Client: The target is a GatB/YqeY domain-containing protein from Alphaproteobacteria, and its mostly helical site mixes nonpolar patches with charges of both signs. How does a minibinder cover the former while satisfying the latter?

The target sequence: MRAKIAESLKTAMKAQDKHRLPTLRLIQAAIHDRDIANRGAGKEPASDEEILQILAKMVKQREESAKAFEDGKRPELAAQERGEMEIIRGFLPTQLDDAAVTAAAREAIAATGAASQKDMGKVIAALKQKYAGQMDFGKASGIVKALLQ

The starting binder: SRERRRYLREDIASFRRSLRELARLLRELRAAPPSDANAARYRVTLARYQTMAGFEARARRRLAQ

Consultant: It lays two helices across the site, each carrying both hydrophobic and charged side chains. All structures and outcomes here are computed, and none has been confirmed by experiment.

Client: What does Y7W/F15L, in the binder's first helix, do?

Consultant: It is predicted to be strongly deleterious. At the start, Y7 rests against target M13, and F15 against target R25 and L26. The variant cannot be placed reliably, so its contacts cannot tell us whether the larger ring at 7 or the lost ring at 15 is responsible.

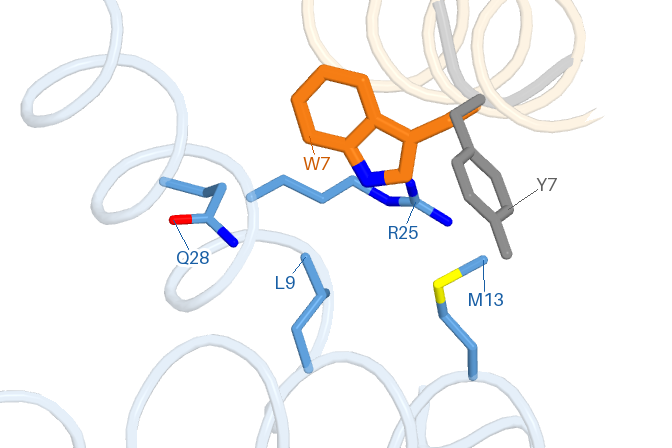
Y7W overlaid on the earlier pose near target M13 and R25, with the old side chain gray, the new one orange and target residues blue. Only one of the repeated predictions is pictured each time, with dashes for its possible hydrogen bonds; the text follows the consensus of the predictions, so the two can differ.

Client: And Y7E/R62D, one mutation in each helix?

Consultant: That ranks higher and becomes the current lead. E7 gives up steady contact with target M13, while D62 keeps a hydrogen bond to target H32. Reducing the positive charge of this arginine-rich binder may help, but neither mutation can be credited alone.

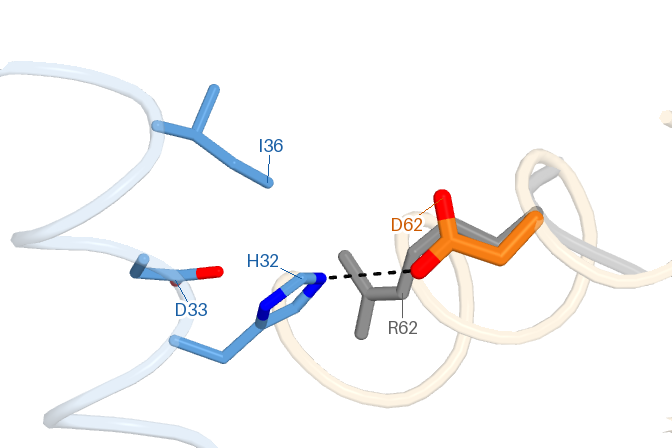
R62D beside target H32, D33 and I36.

Client: How does F15Y fare?

Consultant: It comes out far behind in the prediction. In the current lead, F15 only grazes target R25, L26 and A29. Tyrosine loses the L26 contact, and binder E10 loses its salt bridge to R25. The added hydroxyl may disturb the arrangement around that arginine.

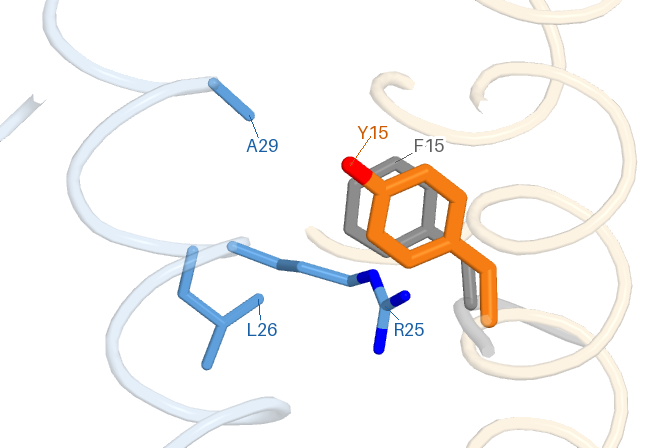
F15Y with target R25, L26 and A29.

Client: What about E28N/D62G?

Consultant: The modelled interaction gets much weaker. Two polar links vanish: the salt bridge from first-helix E28 to target R74, and the hydrogen bond from D62 to target H32. Glycine may also loosen the helix, though these effects cannot be separated.

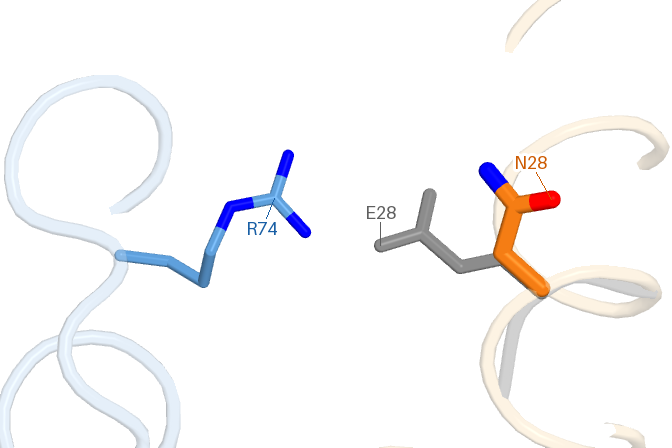
E28N opposite target R74.

Client: What happens with R58Q, in the second helix?

Consultant: The predicted effect is positive, and it joins the current lead. Arginine touches target H32 and I36 and pairs with D33, whereas glutamine keeps only I36. Perhaps that salt bridge does not repay the cost of desolvating and immobilizing a long, charged side chain.

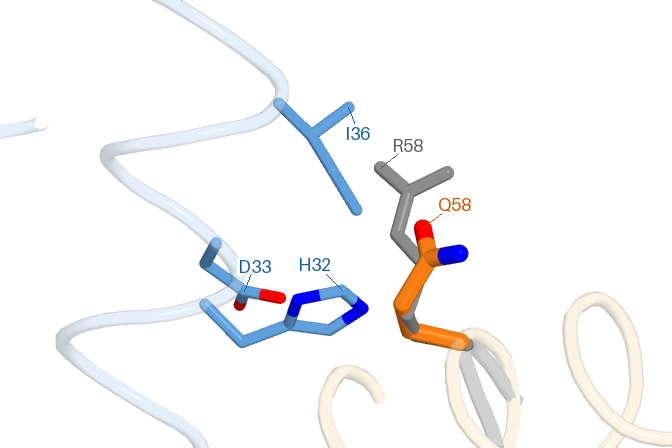
R58Q near target H32, D33 and I36.

Client: And D62I?

Consultant: It ranks far lower. Aspartate lies against target H32 and hydrogen-bonds to it, while isoleucine finds no steady partner. As a single mutation, this suggests that the position needs a polar group able to reach the histidine.

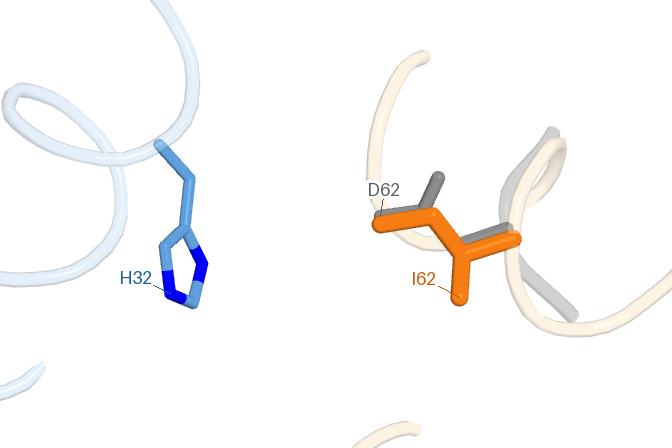
D62I beside target H32.

Client: What does F55I do?

Consultant: Its predicted effect is strongly negative. From the second helix, F55 spreads across target L26, A29, A30 and D33, and with isoleucine no dependable binding arrangement emerges. A short, branched side chain probably cannot cover the surface those small alanines leave open to a ring.

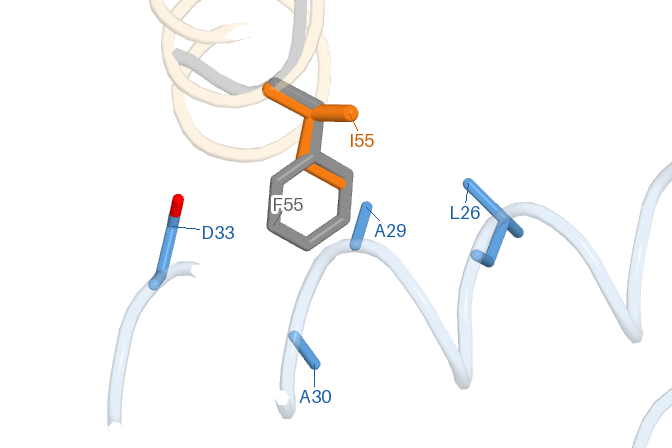
F55I overlaid on the earlier pose, with target L26, A29, A30 and D33.

Client: How about E7I/E10T?

Consultant: That pair is predicted to be highly deleterious. In the current lead, E7 touches target M13 and E10 forms a salt bridge with target R25. The variant's placement is uncertain. Losing the charge at 10 is a plausible cause, but both new residues are also beta-branched, which can strain a helix.

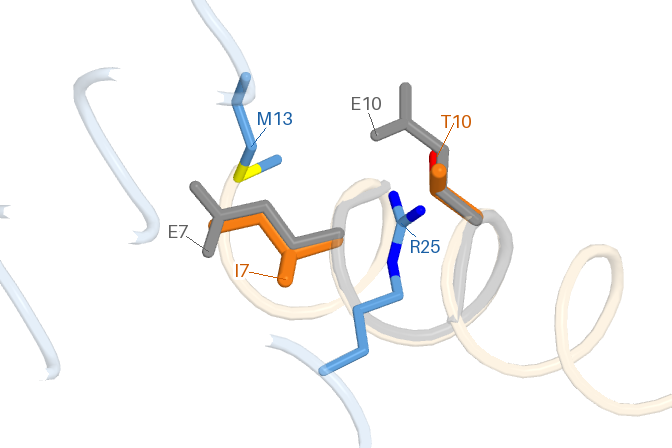
E7I/E10T overlaid on the earlier pose, with target M13 and R25.

Client: And R41M/M52I, both in the second helix?

Consultant: The modelled interaction gets stronger, so both enter the current lead. M41 gives up arginine's hydrogen bond to the backbone of target A68, but still lies against A68, F69 and G72 and adds R74. Binder V44 also reaches A68, and I52 keeps methionine's contact with target L26. An uncharged chain may suit a nonpolar patch bordered by R74, though either mutation could supply the gain.

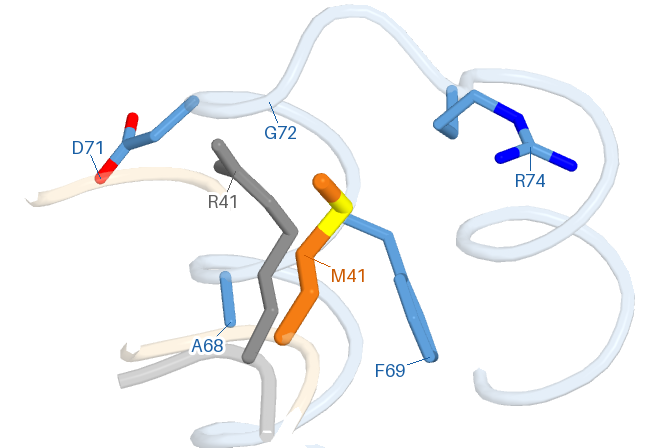
R41M among target A68, F69, G72 and R74.

Client: What comes of L25V, in the first helix?

Consultant: It is predicted to be neutral, so leucine stays. Leucine contacts target F69 and L77, while the shorter valine reaches only L77. The F69 contact from this position seems dispensable.

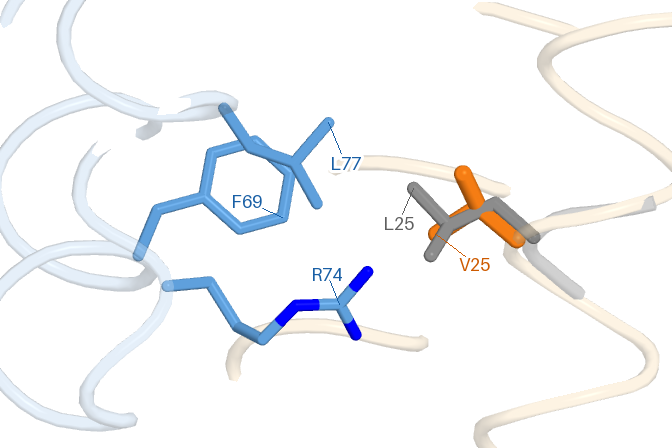
L25V near target F69, R74 and L77.

Client: And E10D/L22E?

Consultant: The ranking hardly moves, and neither is kept. D10 only brushes target R25, where E10 makes a salt bridge, and binder R48 loses its bridge to target E81. Position 22 has no steady target contact either way. The contacts do not explain why these losses are tolerated.

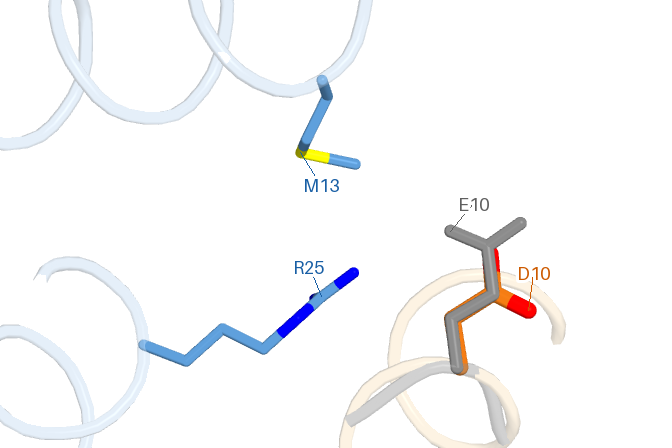
E10D with target M13 and R25.

Client: How does M41W/D62T compare?

Consultant: It falls far behind in the prediction. Tryptophan keeps target F69 and R74 but trades A68 and G72 for L77, while threonine loses the hydrogen bond to target H32. Given D62I, that loss might be enough, so the bulky ring is not necessarily to blame.

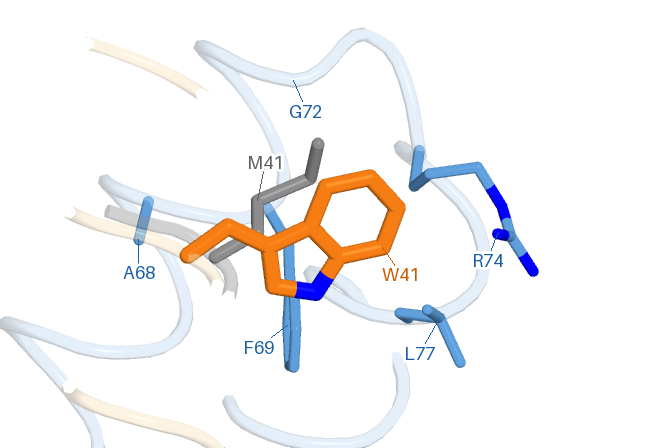
M41W among target A68, F69, G72, R74 and L77.

Client: What about E28Q/M41I?

Consultant: It ranks about level, leaving the current lead in place. Q28 merely skims target R74, losing the salt bridge, and I41 keeps target A68 and F69 without G72 or R74. That bridge therefore looks nonessential, hinting that E28N/D62G suffers more from its glycine.

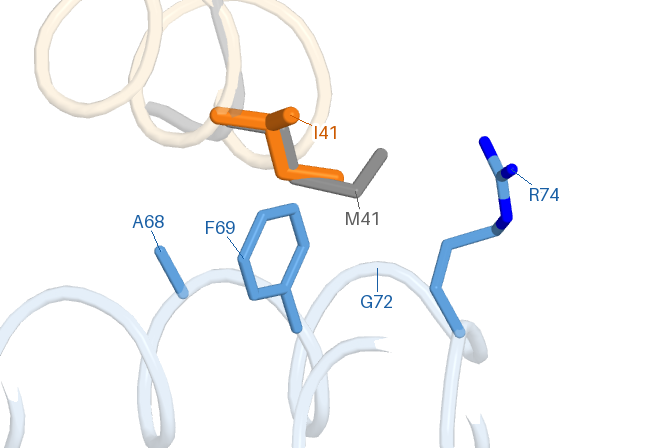
M41I facing target A68, F69, G72 and R74.

Client: And M41L alone?

Consultant: The predicted effect is neutral, and methionine remains. Like isoleucine, leucine holds on to target A68 and F69 and lets go of G72 and R74. Those first two residues appear to be the core of this patch.

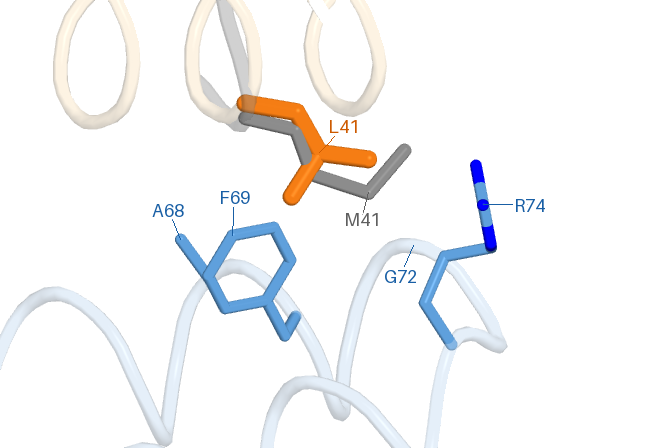
M41L beside target A68, F69, G72 and R74.

Client: What does R48K/Q58V do?

Consultant: The modelled interaction is essentially unchanged, and the pair is not adopted. Midway along the second helix, lysine preserves arginine's salt bridges to target E81 and E84, and still sits near the like charge of target R62. Valine replaces glutamine's packing against target I36 with glancing contacts to H32, D33 and I36.

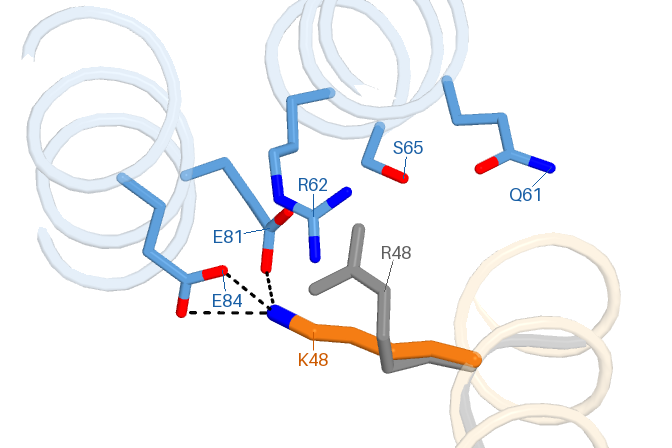
R48K near target R62, E81 and E84.

Client: How about Q50D/D62E?

Consultant: It comes out even in the prediction, so the current lead stands. Position 50 has no steady target partner before or after. Glutamate retains aspartate's hydrogen bond to target H32 and also leans against it, without evident benefit.

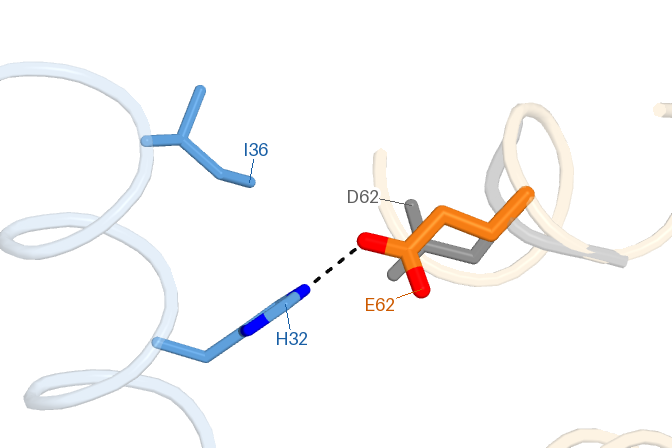
D62E with target H32 and I36.

Client: And I52V/D62E?

Consultant: This too is predicted to be neutral and is not carried forward. The smaller valine scarcely reaches target L26, where isoleucine sits firmly, while E62 again hydrogen-bonds to and rests against target H32. Close packing at 52 seems not to be critical.

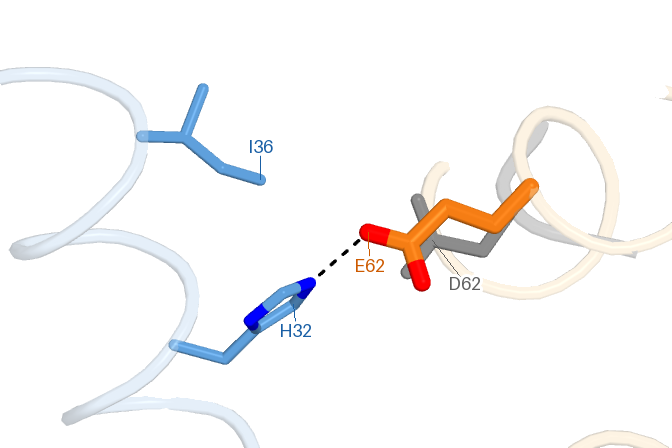
D62E in this variant, beside target H32 and I36.

Client: Which design is best overall?

Consultant: The one carrying Y7E/R41M/M52I/R58Q/R62D, which ranks far higher than the start and has a confidently predicted interface.

Its sequence: SRERRRELREDIASFRRSLRELARLLRELRAAPPSDANAAMYRVTLARYQTIAGFEAQARRDLAQ

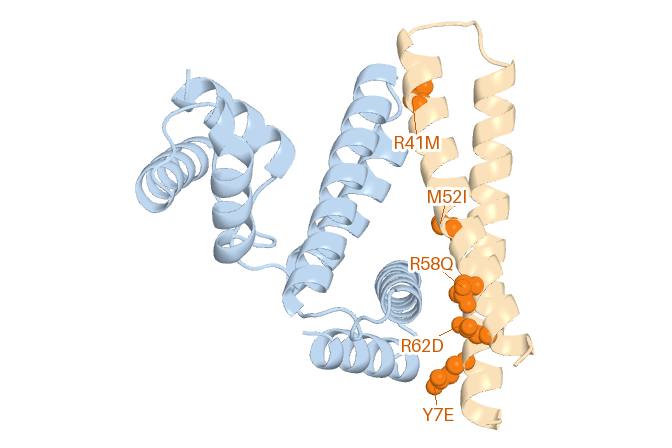
The whole final complex, with the target pale blue, the binder pale orange and side chains that differ from the start as orange spheres.

Client: So what does this target want from a binder?

Consultant: The predictions favor phenylalanine at binder position 15, against target R25 and L26, and at 55, over target L26, A29 and A30. They also favor a hydrogen-bonding partner for target H32 at position 62, where aspartate and glutamate both appear to serve. The best design places acids at 10 and 11 beside target R25, and a positive charge at 48 beside target E81 and E84.

An uncharged, medium-sized hydrophobic residue at 41 seems to suit target A68 and F69, and glutamine is favored over arginine at 58. Binder positions 25, 28 and 52 tolerate some conservative changes. The predictions argue against tyrosine at 15, isoleucine at 55 and residues at 62 that lose the histidine bond, and, less certainly, against removing the acid at 10.